The starting design was an 83-residue minibinder that lay with two helices against its target, an archaeal VapC9 PIN-like domain-containing protein. All structures and effects on binding were computed by a predictive model, not measured.

Target sequence: MEKIILDTNFLMIPVQFNVDIYSEIDRLFPGSHRLFTLDKCVREINGLIARGGKEKKQASLALQLYLHFNVQVLETKHAKNADDALVKLAQEGYRIATMDAVLRKRIRAAHGLLLTMRQKKYLILD

Starting design: GRDDDDDDRDREREILERQMRLLRLMMRPIVAFIAALQRELRQAPPDDPEKRKELIEGIKDLAEYKAELQKEYEEVEAELEQQ

The two are predicted to dock like this:
């Protein structure tokens, strides 16, 4: 069973690029899988809502989509920031969905599993 | 080959169909948001004109955003029909 953590930018992909990451994850992992995000990532989305304008509308929709697709929230009380938590969870067997090049390099160095988006169109295993 | 070209067309069509489903999923919550603001506007006290203005502007902004998503939906639908 694959446990997949979506970072903030991944949660925003459907509203920013009109890419259905949830259907793509079903395609890549047709067996059993489970979706997560971090409490820190939800906090970042709430910060985008507070900015107003287009970011508020997109972030509000991204929240509704993750609720619709039953993404579970992981509490990360001991981590200093979201990236540190994601690297630690990658070492615990979670696959990390992120487009951030610096974070991807850190996760590879920790021998973690990745999921990313290619060409703003589809997801690939990295 | 020919099988590779058919697979690419099937994949492209599937991407377009998923985009249309996603756009419908995004528009549904916007309708609910508008309805909630309309209820709040009907219940707002008449002596708070700044609150009423905020609600009216919010409804307008959401309706415009939904119209943008609807237009994108129709564009993807037209592209799919050309496949």
């Amino acid at each position: 069973m694959e446990k997949i953590i979506l970072d903030t930018n991944f949660l925003m992909i459907p509203v920013q690029f009109n890419v259905d990451i949830y259907s793509e994850i079903d395609r890549l992992f047709p067996g059993s899988h489970r979706l997560f995000t971090l409490d820190k990532c939800v906090r970042e989305i709430n910060g985008l809502i507070a900015r107003g304008g287009k970011e508020k509308k997109q972030a509000s929709l991204a929240l509704q989509l993750y609720l619709h697709f039953n993404v579970q929230v992981l509490e990360t009380k001991h981590a200093k920031n979201a990236d540190d938590a994601l690297v630690k969870l990658a070492q615990e067997g979670y696959r990390i969905a992120t487009m951030d090049a610096v974070l991807r390099k850190r996760i590879r160095a920790a021998h973690g599993l990745l999921l990313t988006m290619r060409q703003k169109k589809y997801l690939i295993l990295d | 080959g020919r099988d590779d070209d058919d697979d690419d067309r099937d994949r492209e069509r599937e991407i377009l169909e998923r985009q249309m489903r996603l756009l419908r999923l995004m528009m549904r919550p916007i309708v609910a948001f508008i309805a909630a603001l309309q209820r709040e506007l009907r219940q707002a006290p008449p002596d708070d004109p700044e609150k009423r203005k905020e609600l009216i502007e919010g409804i307008k902004d959401l309706a415009e955003y939904k119209a943008e998503l609807q237009k994108e939906y129709e564009e993807v639908e037209a592209e799919l029909e050309q496949q």

The binder's first helix made most of the contacts. Its R11 and R18 formed salt bridges with target E24, its E12 paired with target K121, and its Q19 hydrogen-bonded to the backbone of target N18. Binder L22, L25, M26, P29, I30 and F33 lined a largely nonpolar stretch including target P14, V15, L61 and F69. From the second helix, D61 and Y65 met target K57, and E72 reached target N18. Each round modified the parent sequence, meaning the best design up to that point.

Round 1 made the replacement L62→Y in the second helix, which was predicted to strengthen binding. The leucine had no lasting contact, whereas the tyrosine rested against target K57. An aromatic ring can cover the hydrocarbon stem of a lysine, which probably accounted for the gain. Y62 entered the parent sequence.

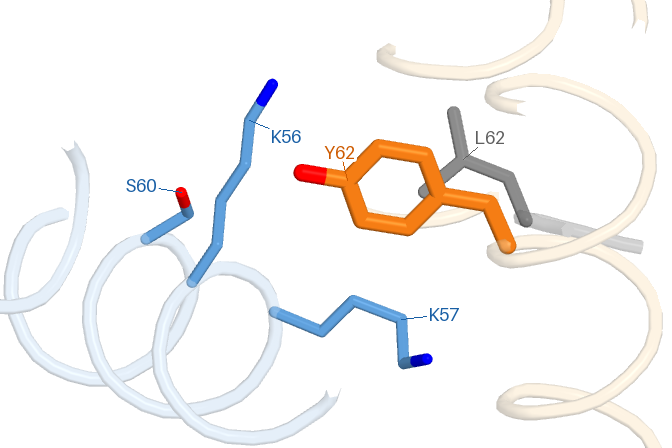
L62→Y beside target K56, K57 and S60, with the old side chain gray, the new one orange and target residues blue. The close-ups each come from a single predicted structure, whose polar contacts are dashed; a bond that most other predictions lack is treated as absent in the text.

Round 2 combined Y65→W and E72→N, both in the second helix, and ranked far worse. The tryptophan added target V15 and Q58 to the tyrosine's contacts with K57 and L61, but the shorter asparagine gave up the hydrogen bond to target N18. Binder Q19 also lost its bond to that residue's backbone. The effects of the two replacements could not be separated, and neither was kept.

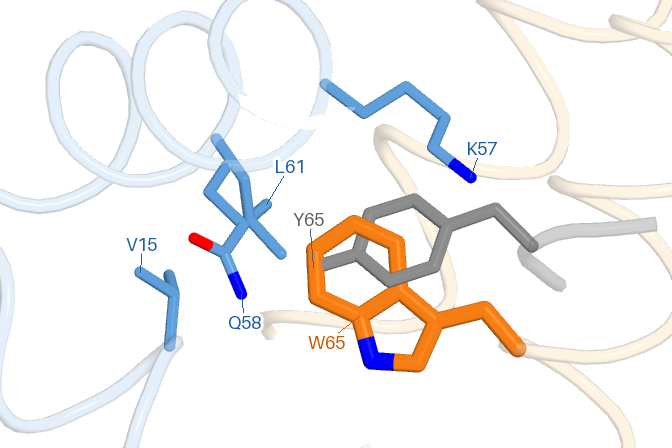
Y65→W with target V15, K57, Q58 and L61.

In round 3, Y62→I with L69→M was far inferior by the score. The model could not place this variant reliably, so its contacts were unreadable. Removing the ring from target K57 was a plausible cause, although the change at binder L69, which had no regular partner, may have contributed. The pair was discarded.

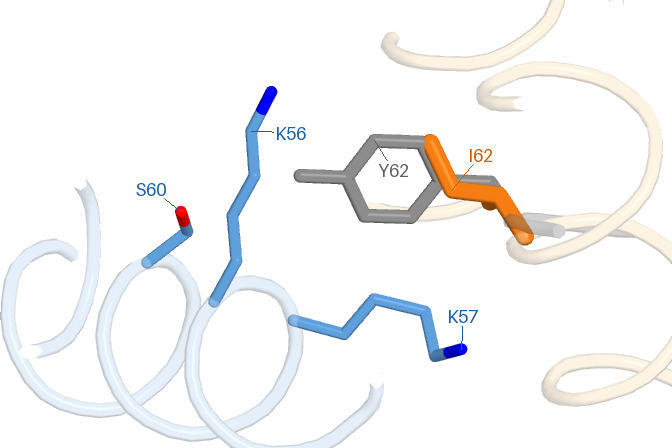
Y62→I, overlaid on the earlier design's pose, with target K56, K57 and S60.

E72→D, in round 4, left the ranking about the same. One carbon shorter, the aspartate only grazed target N18 and lost the hydrogen bond, suggesting that this bond mattered little on its own. The parent sequence kept E72.

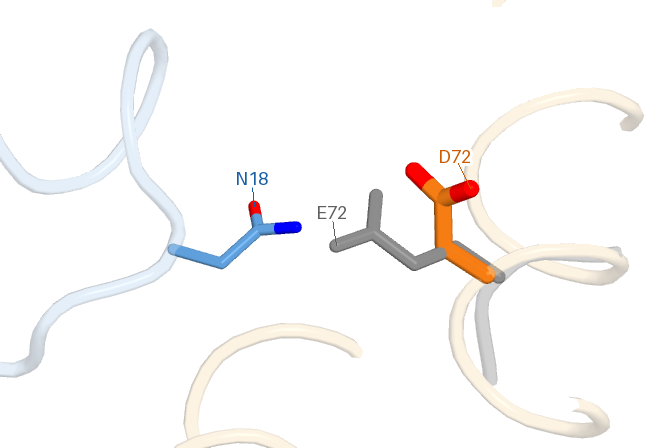
E72→D near target N18.

Round 5 tested L25→Q in the first helix, and affinity was expected to fall. The leucine had nestled against target L65, H68 and F69, while the glutamine merely brushed F69. A polar amide was presumably a poor match for this greasy patch. Binder Q19 lost its backbone hydrogen bond as well, and a new one from binder Y62 to target S60 did not compensate. L25 stayed.

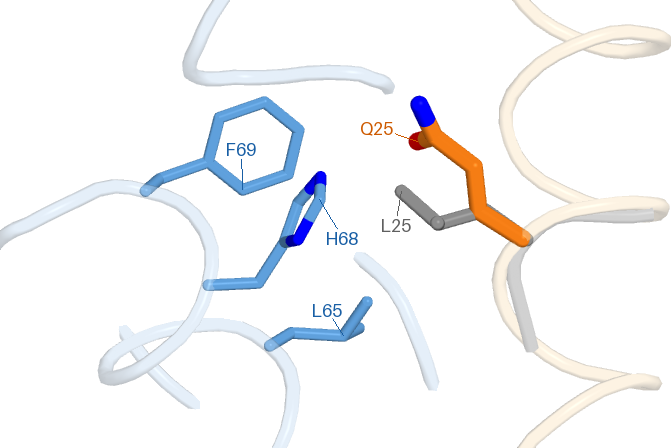
L25→Q facing target L65, H68 and F69.

The replacement in round 6, Y65→M, was predicted to weaken binding. Methionine still reached target K57 and L61 and added Q58, but binder M26 came away from L61 as binder I30 moved onto it. A flexible chain may have filled this space less well than a flat, rigid ring. The tyrosine was retained.

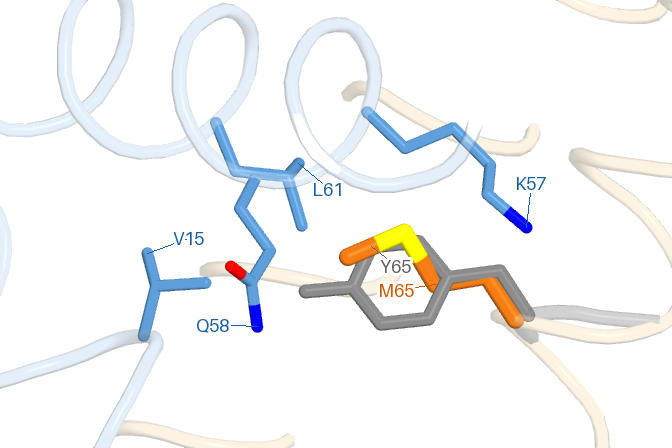
Y65→M with target V15, K57, Q58 and L61.

Round 7 paired R11→W with L25→S in the first helix and ranked much worse. No dependable binding arrangement emerged. Tryptophan could not reproduce the arginine's salt bridge to target E24, and serine was small and polar for the patch around target L65 and F69. Either could have been responsible, and both were dropped.

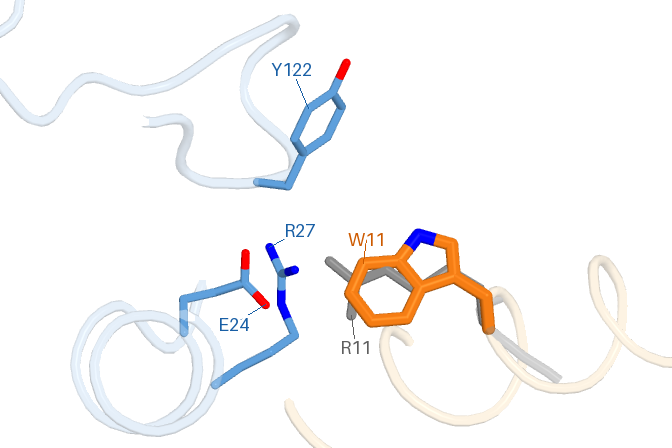
R11→W, overlaid on the earlier design's pose, with target E24, R27 and Y122.

With Y65→A in round 8, the design was inferior by the score. Alanine scarcely reached target K57 and lost L61 altogether. Binder M26 again left L61, and the salt bridge from binder R11 to target E24 disappeared. Together with the methionine result, this suggested that the position needed a broad ring, and Y65 remained.

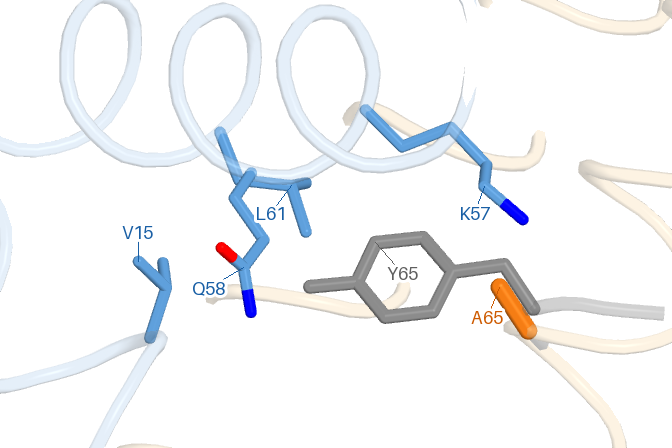
Y65→A with target V15, K57, Q58 and L61.

Round 9 introduced Y62→K, which was expected to reduce affinity sharply. The lysine found no stable partner where the tyrosine had leaned on target K57, and binder P29 slipped off target L61. Besides removing the ring, the replacement put a positive charge near target K56 and K57, which probably repelled it. It was not adopted.

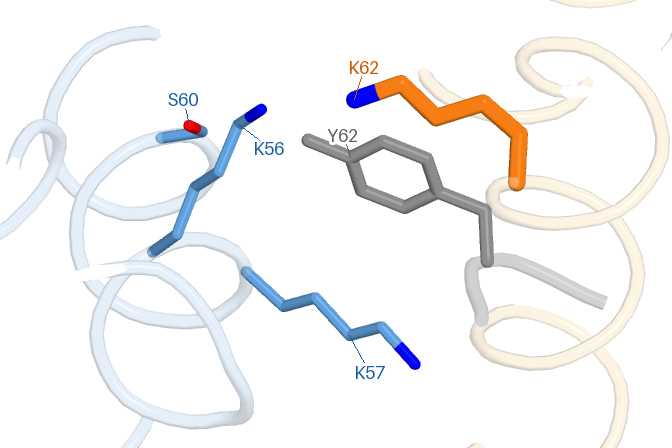
Y62→K beside target K56, K57 and S60.

In round 10, R18→K in the first helix ranked better. Like the arginine, the lysine lay against target S23 and formed a salt bridge with E24, close to the like charge of target R27. The unchanged contacts did not explain the improvement. K18 joined Y62 in the parent sequence.

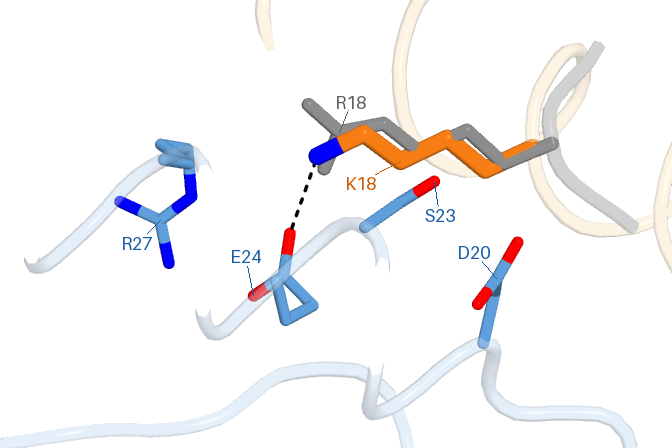
R18→K among target D20, S23, E24 and R27.

Next door, round 11 made the replacement Q19→H, and predicted binding weakened greatly. Histidine still touched target N18 but made no hydrogen bond to its backbone. Binder L23 lost contact with N18, and binder L25 and M26 both lost target L65, so the stiffer ring may have disturbed the seating of the helix. Q19 was kept.

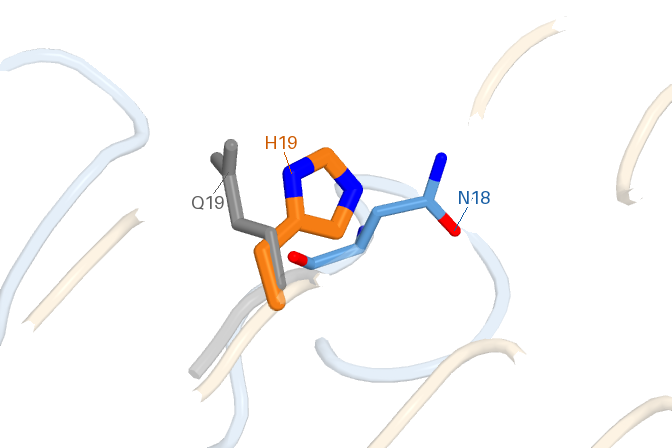
Q19→H against target N18.

I15→S, in round 12, was markedly inferior by the score. In the first helix, the isoleucine had only skimmed target K121 and Y122. The serine made no persistent contact, and binder M26 lost target L65. Such modest changes hardly explained so large a drop, though lost nonpolar cover and serine's weaker helix preference may have contributed. The parent sequence was unchanged.

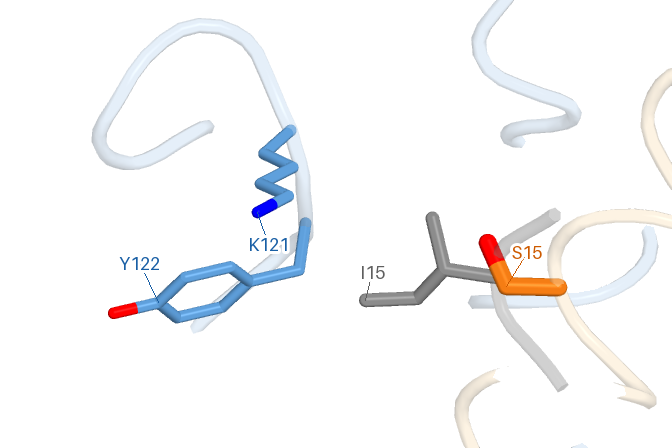
I15→S near target K121 and Y122.

Round 13 brought together I15→L and P29→I and was expected to enhance affinity. The leucine settled against target Y122, which isoleucine had hardly reached. Farther along the first helix, I29 kept the proline's contacts with target L61 and Q64 and added L65. Binder L22 also gained target L65, and binder F33 gained L61. Fuller nonpolar packing and the removal of a helix-straining proline were both plausible causes, but neither replacement was tested alone. Both were carried forward.

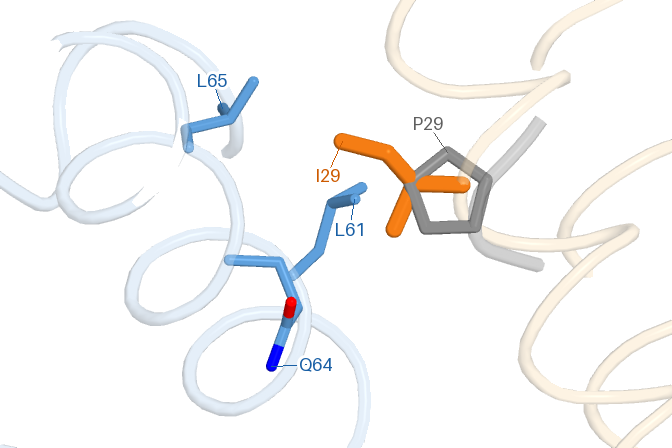
P29→I with target L61, Q64 and L65.

Y65→W with Y73→H, in round 14, ranked about level with the parent sequence. The tryptophan held target K57 and L61 and added Q58, while binder position 73 stayed clear of the target with either residue. Another aromatic ring thus seemed acceptable at 65. This cast some suspicion on E72→N in round 2, although the parent sequence had since changed. Neither replacement was taken up.

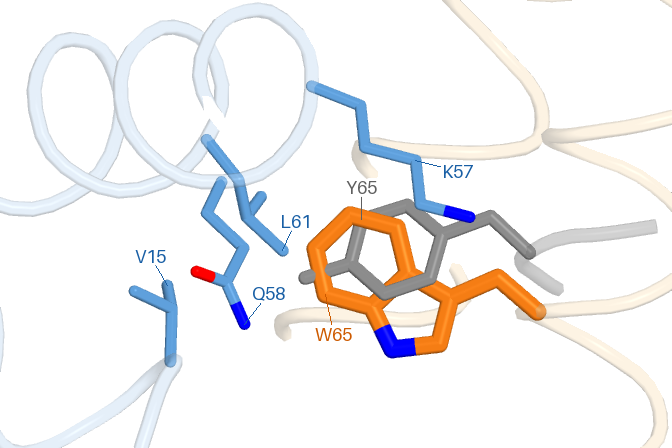
Y65→W, made alongside Y73→H, with target V15, K57, Q58 and L61.

Round 15 tried L23→V in the first helix, with no appreciable change in predicted binding. Valine sat against target N18, which the leucine had only lightly touched. This extra contact apparently added little, and L23 stayed.

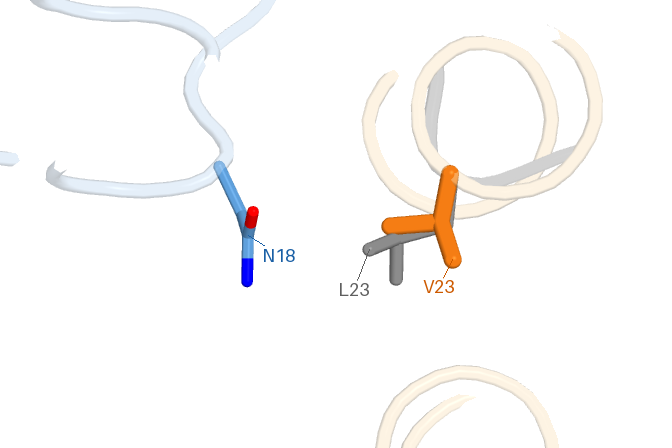
L23→V next to target N18.

In round 16, Q19→E with Y65→W was comparable to the parent sequence by the score. By then binder Q19 lay against target N18 without its earlier hydrogen bond, and the similarly shaped glutamate did likewise. The tryptophan added target V15 and Q58, while binder L22 lost target L65. The wider contact brought no net gain, and the pair was set aside.

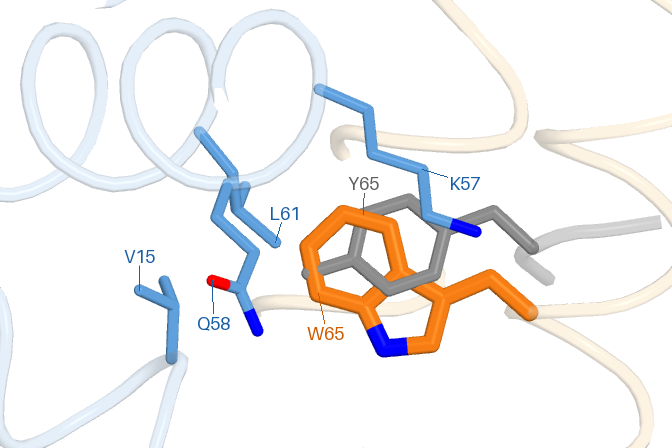
Y65→W, made alongside Q19→E, with target V15, K57, Q58 and L61.

Round 17 combined Q19→E with M27→R and was expected to leave affinity about the same. Glutamate again preserved the contact with target N18, and binder position 27, in the first helix, had no sustained contact before or after. Since glutamate appeared tolerated where histidine was not, shape may have mattered more than charge at binder position 19. Neither replacement was kept.

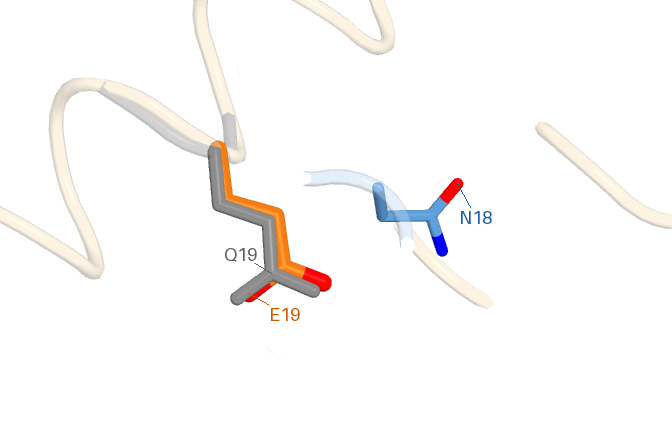
Q19→E against target N18.

The best design was therefore that of round 13, carrying I15→L, R18→K, P29→I and L62→Y. It ranked far better than the start, and its interface was predicted with confidence.

Final design: GRDDDDDDRDRERELLEKQMRLLRLMMRIIVAFIAALQRELRQAPPDDPEKRKELIEGIKDYAEYKAELQKEYEEVEAELEQQ

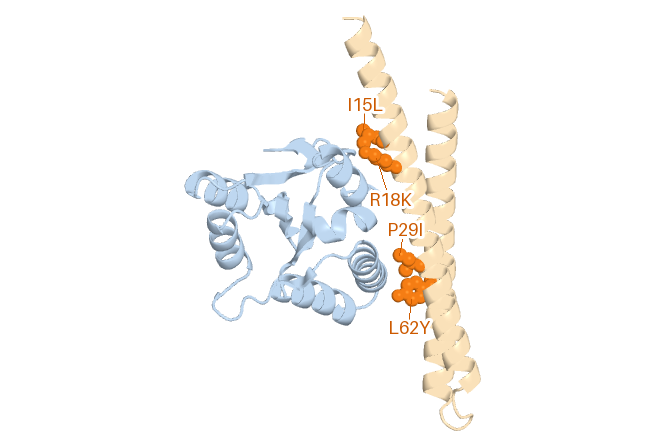
The final complex, with the target pale blue, the binder pale orange and side chains that differ from the start as orange spheres.

For this target, the predictions favored a continuous nonpolar face on the binder's first helix. L22, L25, M26, I29 and F33 covered the surface formed by target P14, V15, L61, L65 and F69, and L15 extended the interface to target Y122. Positive side chains at binder positions 11 and 18 paired with target E24, with lysine preferred to arginine at 18, while glutamine or glutamate suited position 19 beside target N18. On the second helix, the predictions favored aromatic rings around target K57: tyrosine at 62, and tyrosine at 65, where tryptophan offered no advantage. They argued against polar side chains at binder positions 15 and 25, histidine at 19, lysine at 62, and trading the ring at 65 for a small or flexible side chain.